Biochemist: Which surface of the target, the sulfate transporter/antisigma-factor antagonist STAS from Bacillota, does this antibody Fv cover?

Target: MLNIKTERQKGKISFSLSGQFDMGTADILEDAVENEDLTGVQSIAFVLSKLEFIDSTGIGELIKYYRKFAGQGITMELINENPEIEEVLELIGVREIMAEN

Starting design: VH: EVQLVQSGGDLVQPGGSLRLSCAVSGFDDDINAMTWVRQAPGRGLEWVSLIFLETNKNYADSVKGRFTISRDNSKNTLYLQMNSLRVEDTAVYYCARVHISTRGRAYFDYWGQGTLVTVSS VL: DIQMTQSPSALSASVGDRVTITCQASQDISKYLNWYQQKPGKAPKLLIYDASKLYTGVPSRFSGGGSGTDFTFTISSLQPEDIATYYCHQFHGNQATFGQGTKVELK

Predicted complex (target, then binder):
């Protein structure tokens, strides 16, 4: 099960993810993002610190959003304090992709 | 639905070069990880190379310096450039999708049909 | 590199027999071992992941178990369509290793 808490402040939206982020739950994130009006939004954060699990599908969704938001001029951050999640992000090279532009 | 369609297999001489392609369709998202696995005639499976995204590329020792894995996200296509080919590189080459998760666990769940590379004088 | 050793390398069995194949890793890989089936002239097919979990659409006569370094793969009642070569597989440190395979034939 994936749970998302959305917080909105001046020019910024933050999505805090908890639980399982995989093929069976990817559409929950898609729905949460789709429900937000991005007009005037300058930055978006995904907070991963409380995720228990992420796989290739979940990671693919994050990269898809990174590329989409970069094309719209919106800065995206991944905020994470869970070392097991960070290990797989570094292994795949997600941080490197996001640092390139 | 999901399909991995391979091409580029051929007969080449030792020292020659060949590029294999694996065209991917039917996935909802961008492909995060892909791999090449080969099988010499009458032999077992041997892992060749793996790519995460476009930045993290890994190779078996037997092919390092001679083979290059790459992908083109705009065409959803995986490539294997094979240079300085040797007789022992003769095999059916498979591409596959890598499913990876927390703690770096992985398995290969979708496979191409295989393409034969023969290296012979 | 982690070495994967399967036993036996080949076996013959009759339809309805219970078939067991073992796989030994050269170091502890927890439960992160997969099993593949390959029929002649075909690509491998994933059957089992994480030592014991059946992949989608795989018949329940297939099962797996073990952890650490010693793993088993079982066909509870061999069917004619199960004639194939079976491979164990692990992934560690951006590297993958397959066992040498076990060929299952009809007696």
């Amino acid at each position: 099960m994936l749970n998302i808490k959305t917080e909105r402040q001046k020019g910024k939206i933050s999505f805090s993810l908890s639980g399982q982020f995989d093929m069976g739950t990817a559409d929950i994130l898609e729905d949460a993002v789709e429900n937000e009006d991005l007009t005037g939004v300058q930055s978006i954060a995904f907070v991963l610190s409380k995720l228990e699990f992420i796989d290739s599908t979940g990671i693919g969704e994050l990269i898809k959003y990174y590329r989409k938001f970069a094309g719209q001029g919106i800065t995206m951050e991944l905020i994470n304090e869970n070392p097991e999640i960070e290990e797989v992000l570094e292994l795949i090279g997600v941080r490197e992709i996001m640092a390139e532009n | 639905e999901v399909q991995l369609v391979q091409s580029g297999g051929d007969l080449v001489q030792p020292g020659g070069s060949l590029r294999l392609s694996c065209a991917v369709s039917g996935f909802d998202d961008d492909i995060n990880a892909m791999t090449w696995v080969r099988q010499a005639p009458g032999r077992g499976l041997e892992w060749v190379s793996l790519i995460f995204l476009e930045t993290n590329k890994n190779y078996a020792d037997s092919v390092k310096g001679r083979f290059t894995i790459s992908r083109d996200n705009s065409k959803n296509t995986l490539y294997l450039q094979m240079n300085s080919l040797r007789v022992e590189d003769t095999a059916v080459y498979y591409c596959a999708r890598v499913h990876i998760s927390t703690r770096g666990r992985a398995y290969f769940d979708y496979w191409g049909q295989g393409t034969l590379v023969t290296v012979s004088s | 590199d982690i070495q994967m050793t399967q036993s036996p390398s080949a076996l013959s069995a009759s339809v309805g027999d219970r078939v067991t194949i073992t796989c030994q890793a050269s170091q502890d890989i927890s439960k992160y071992l997969n099993w593949y089936q390959q029929k002649p002239g075909k690509a491998p097919k994933l059957l089992i992941y994480d030592a014991s979990k059946l992949y989608t659409g795989v018949p329940s006569r297939f099962s797996g178990g073990g952890s650490g370094t010693d793993f088993t793969f079982t066909i509870s009642s061999l069917q004619p369509e199960d004639i194939a070569t079976y491979y164990c597989h692990q992934f560690h440190g951006n590297q993958a290793t397959f066992g040498q395979g076990t060929k299952v034939e009809l007696k």

Structural biologist: It covers a hydrophobic helical patch, including target Ile63, Leu91 and Ile92, and the neighbouring stretch from Phe53 to Ser56, with acidic Asp55 and Glu84 nearby. All structures and outcomes here are computed, not measured.

Biochemist: Weaker or stronger: the binder with VH Gly104Asn?

Structural biologist: Neither, by prediction. Glycine only grazes target Leu91, whereas asparagine rests against it and hydrogen-bonds to target Glu87. The added contacts bring no evident benefit, so the starting design remains our reference, the best so far.

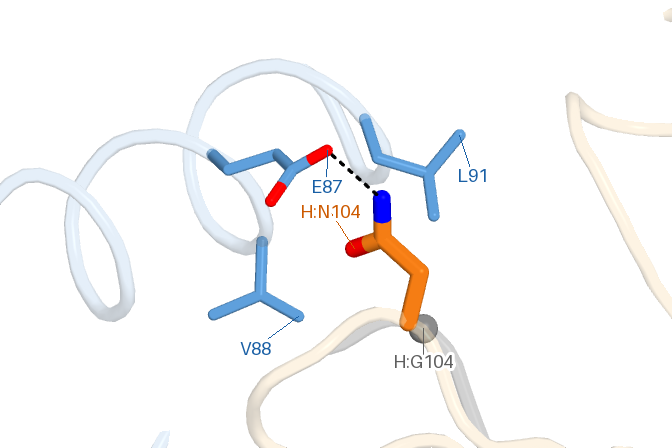
VH Gly104Asn beside target Glu87, Val88 and Leu91, with the old residue gray, the new one orange and the target's residues blue. Only one of the repeated predictions is pictured each time, with dashes for its possible hydrogen bonds; a bond that most other predictions lack is treated as absent in the text.

Biochemist: Does the VH Ser101Thr variant gain or lose affinity?

Structural biologist: It loses predicted affinity. Serine lies against target Phe53 and Asp55, but threonine keeps only Phe53, although VH Leu53 picks up target Gly93. A branched side chain may fit this loop poorly.

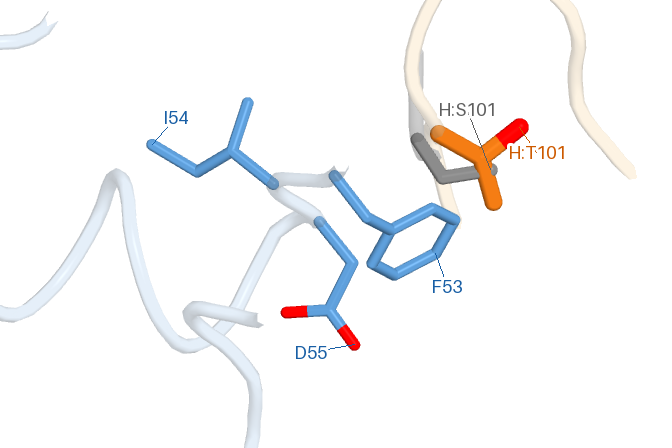
VH Ser101Thr beside target Phe53, Ile54 and Asp55.

Biochemist: Is VH Ser101Met enhancing, neutral or detrimental?

Structural biologist: Enhancing, in the model, and it becomes the reference. Methionine keeps both target Phe53 and Asp55, perhaps because its flexible, unbranched chain can settle along them. VH Leu53 again reaches target Gly93, but it also does with threonine, so that alone cannot explain the gain.

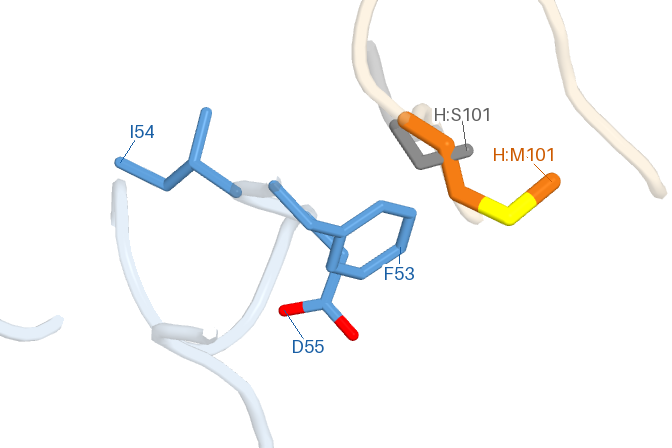
VH Ser101Met beside target Phe53, Ile54 and Asp55.

Biochemist: Is complex formation favoured or disfavoured by VH Ile100Arg?

Structural biologist: Strongly disfavoured in the prediction, which finds no reliable binding arrangement. Isoleucine hydrogen-bonds through its backbone to target Ser56 and nestles against Val88, Leu91 and Ile92. Burying a long, charged side chain there is probably too costly.

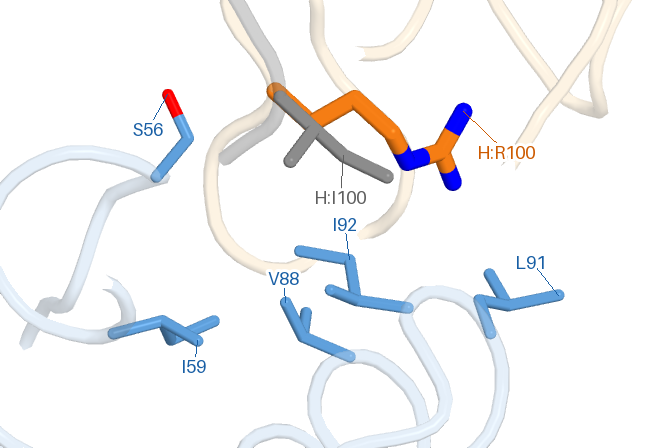
VH Ile100Arg with target Ser56, Ile59, Val88, Leu91 and Ile92.

Biochemist: Does the antibody bind better with VH Val98Pro?

Structural biologist: Yes, predicted binding improves, and the swap joins the reference. Both residues merely brush target Ser56, and VH Ile100 loses contact with target Leu91, so contacts don't explain it. Proline restricts the backbone and may help hold CDR-H3 in shape.

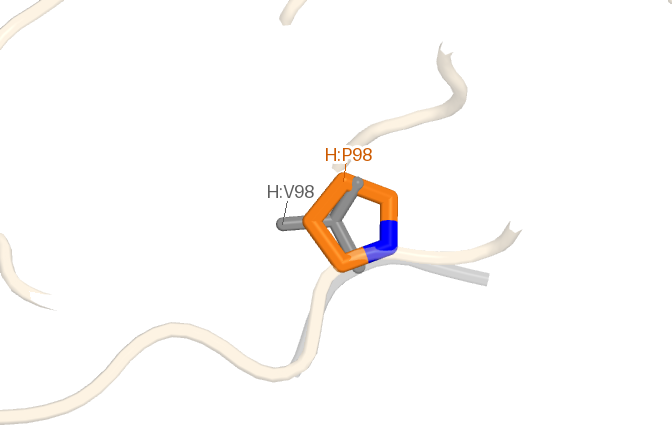
A close-up of VH Val98Pro.

Biochemist: Does VH Asn32Tyr make the binder stick better?

Structural biologist: No, it makes modelled binding worse. Asparagine hydrogen-bonds to target Ser56 and touches Ile92. Tyrosine meets target Gly60 and Ile63 instead, and VH Arg103 loses its salt bridge to target Glu84. The ring's new contacts apparently fail to repay those polar ones.

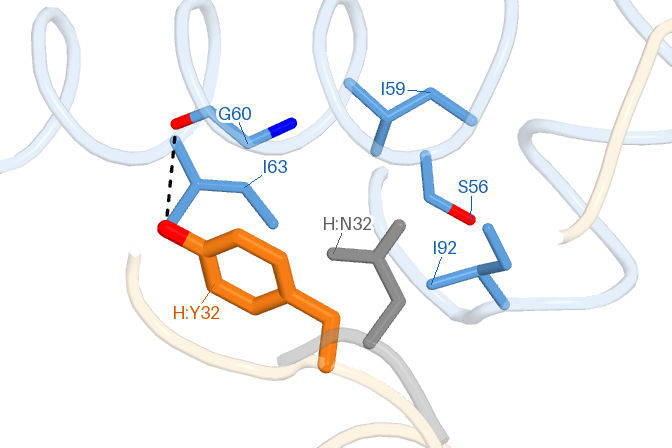
VH Asn32Tyr with target Ser56, Gly60, Ile63 and Ile92.

Biochemist: Weaker or stronger with VH Arg105Tyr + VL Asn94Glu?

Structural biologist: Much weaker, as predicted. VH position 105 loses its faint contact with target Phe53, while VL position 94 still skims target Leu91. Elsewhere, VH Asn32 loses its bond to target Ser56 and its contact with Ile92, and VH Thr102 leaves target Phe53. The harm may be indirect, and neither swap can be singled out.

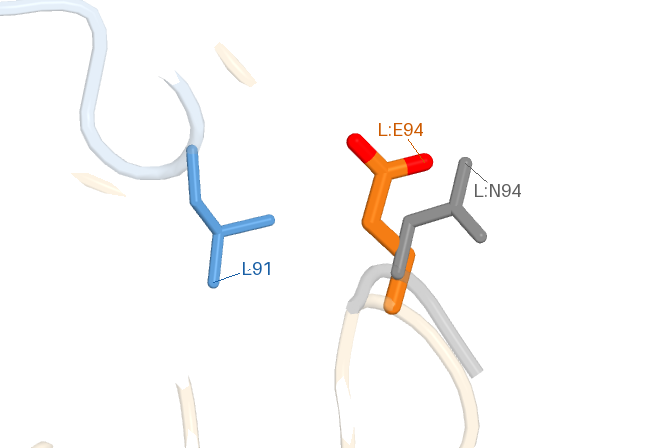
VL Asn94Glu beside target Leu91.

Biochemist: Does VH Leu53Trp + VH Ile100Pro gain or lose affinity?

Structural biologist: It is expected to lose a great deal, with no trustworthy placement on the target. Leucine fits against target Ile63, Ile92, Gly93 and Ile97, where tryptophan may be too large. Proline lacks an amide hydrogen and could disrupt backbone pairing with target Ser56. Either swap might be responsible.

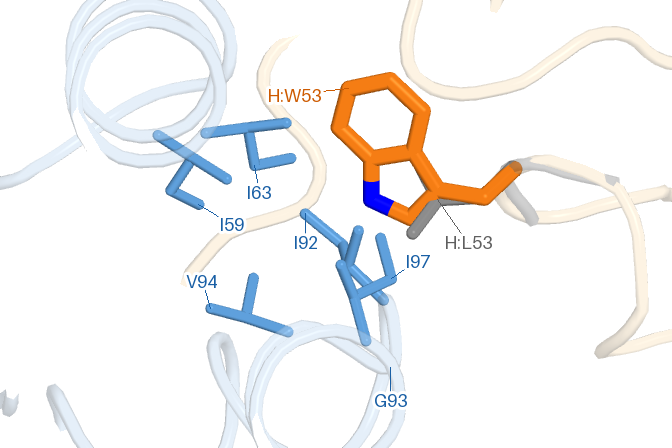
VH Leu53Trp laid onto the earlier design's pose, with target Ile63, Ile92, Gly93 and Ile97.

Biochemist: Classify VH His99Asp: enhancing, neutral or detrimental?

Structural biologist: Highly detrimental to computed affinity. Histidine touches and hydrogen-bonds to target Asp55, whereas aspartate puts a second negative charge beside it. Repulsion probably outweighs the new hydrogen bonds that VH Asp99 and Asn32 make to target Ser56.

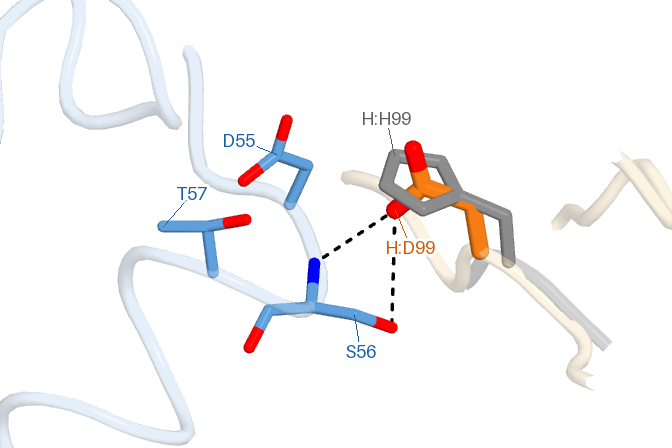
VH His99Asp beside target Asp55, Ser56 and Thr57.

Biochemist: Is the complex favoured or disfavoured by VH Asn32Tyr + VH Leu53Ile?

Structural biologist: Strongly disfavoured, in the model. Tyrosine gives up target Ser56 and Ile92 and finds no lasting partner. Isoleucine keeps target Ile92 and Ile97 but loses Ile63 and Gly93, and a new hydrogen bond from VH Thr55 to target Glu96 doesn't compensate. Tyrosine alone costs less, suggesting that leucine's shape matters too.

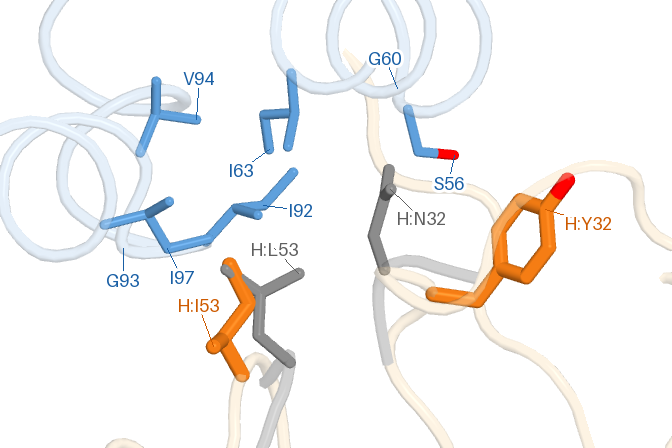
VH Asn32Tyr + VH Leu53Ile with target Ser56, Ile63, Ile92, Gly93 and Ile97.

Biochemist: Does the antibody bind better with VH Pro98Thr?

Structural biologist: No, predicted binding is far worse. Threonine, like proline, hardly reaches target Ser56, so the contacts offer no explanation. Proline outperforming both valine and threonine fits a role in loop shape.

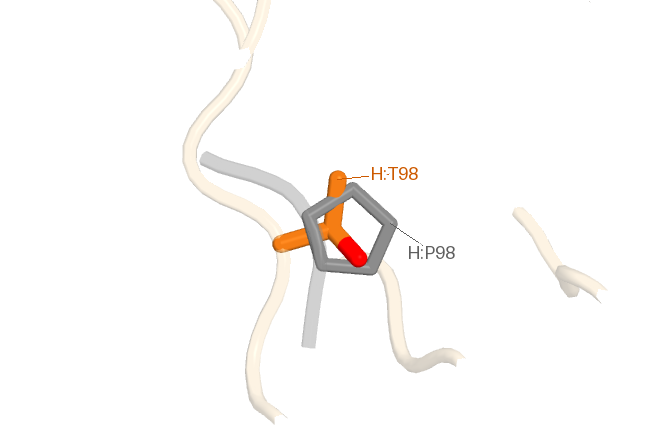
A close-up of VH Pro98Thr.

Biochemist: Does VH Phe52Leu + VL Gly93Ala make it stick better?

Structural biologist: Yes, modelled binding improves, and both swaps enter the reference. Phenylalanine contacts target Leu91 and Ile92, while leucine keeps only Ile92. VL position 93 stays at the fringe of target Leu91. Meanwhile, VH Ile31 settles against target Ser56, Ile59 and Ile92 as VH Asn32 lets go of Ser56 and Ile92. That more hydrophobic arrangement may help, but this round cannot assign credit to either swap.

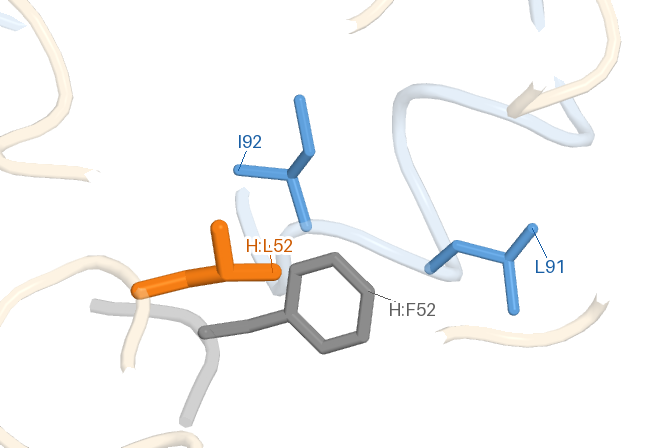
VH Phe52Leu beside target Leu91 and Ile92.

Biochemist: Weaker or stronger with VH Ile31Pro + VH Arg103His?

Structural biologist: Much weaker, by prediction. Proline loses isoleucine's hold on target Ser56, Ile59 and Ile92. Histidine still touches target Glu84, but without arginine's backbone hydrogen bond. VL Asn94 also loses a bond to the backbone of target Leu91, though VH Asn32 returns to target Ser56. Both swaps plausibly contribute.

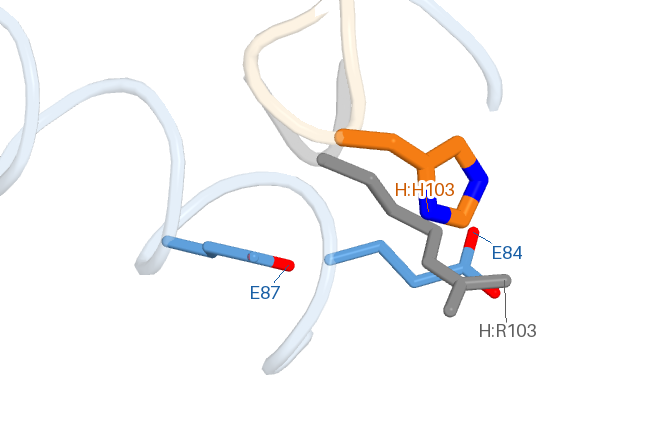
VH Arg103His beside target Glu84 and Glu87.

Biochemist: Does VH Ile100Gln + VH Thr102Ser gain or lose affinity?

Structural biologist: It loses predicted affinity heavily, and no convincing complex emerges. In the reference, these positions pair with the target backbone at Ser56 and Ile54. Isoleucine also contacts target Ile92, and threonine meets Glu84 and Ile85. Both swaps remove nonpolar surface that may support the pairing, though their effects aren't separated.

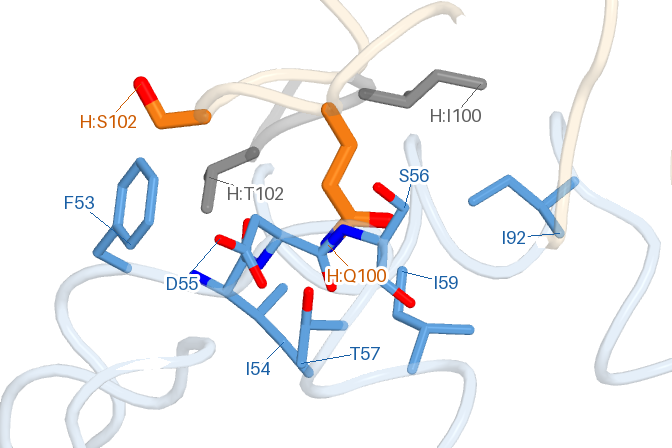
VH Ile100Gln + VH Thr102Ser laid onto the earlier design's pose, with target Phe53 to Thr57, Ile59 and Ile92.

Biochemist: Is VH Met101Leu enhancing, neutral or detrimental?

Structural biologist: Highly detrimental, in the model. Both residues lie against target Phe53, and VH Leu53 even gains target Val94, so the contacts don't account for it. With threonine also faring worse than serine, branching may be the problem.

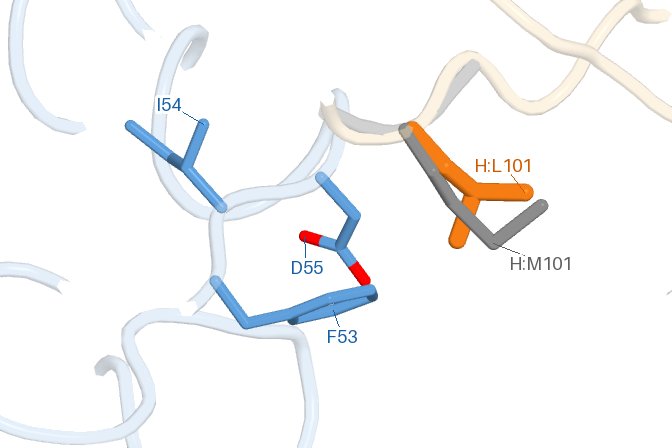
VH Met101Leu beside target Phe53, Ile54 and Asp55.

Biochemist: Which design is best overall?

Structural biologist: The one carrying VH Phe52Leu + VH Val98Pro + VH Ser101Met + VL Gly93Ala. It is predicted to bind far better than the start, with a confidently modelled interface.

Final design: VH: EVQLVQSGGDLVQPGGSLRLSCAVSGFDDDINAMTWVRQAPGRGLEWVSLILLETNKNYADSVKGRFTISRDNSKNTLYLQMNSLRVEDTAVYYCARPHIMTRGRAYFDYWGQGTLVTVSS VL: DIQMTQSPSALSASVGDRVTITCQASQDISKYLNWYQQKPGKAPKLLIYDASKLYTGVPSRFSGGGSGTDFTFTISSLQPEDIATYYCHQFHANQATFGQGTKVELK

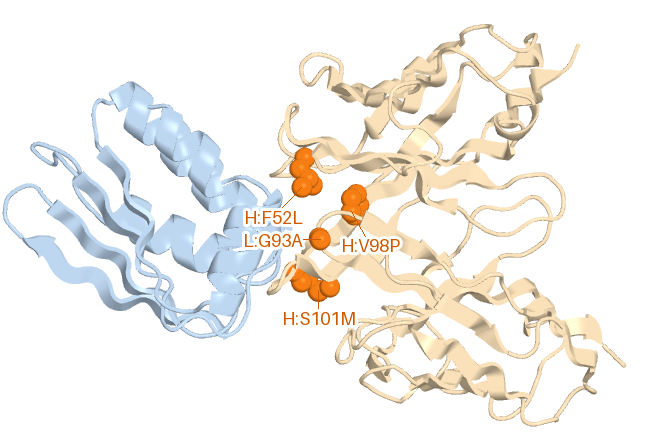
The final complex, with the target pale blue, the binder pale orange and side chains that differ from the start as orange spheres.

Biochemist: What does this target want from a binder?

Structural biologist: The predictions favour a CDR-H3 that pairs backbone to backbone with the target: VH Ile100 with Ser56, VH Thr102 with Ile54 and VH Arg103 with Glu84. Around that, they favour proline at VH 98, a hydrogen-bonding histidine at VH 99 facing target Asp55, and unbranched methionine at VH 101 against target Phe53. The patch around target Ile92 suits the aliphatic side chains of VH Ile31, Leu52, Leu53 and Ile100, while VH Asn56 and VL Asn94 hydrogen-bond to its backbone.

They argue against an acid facing target Asp55, arginine at VH 100, tyrosine at VH 32 and branching at VH 101. Less directly, since the evidence comes from paired swaps, they also discourage reshaping VH Leu53 or replacing VH Ile100 with glutamine or proline.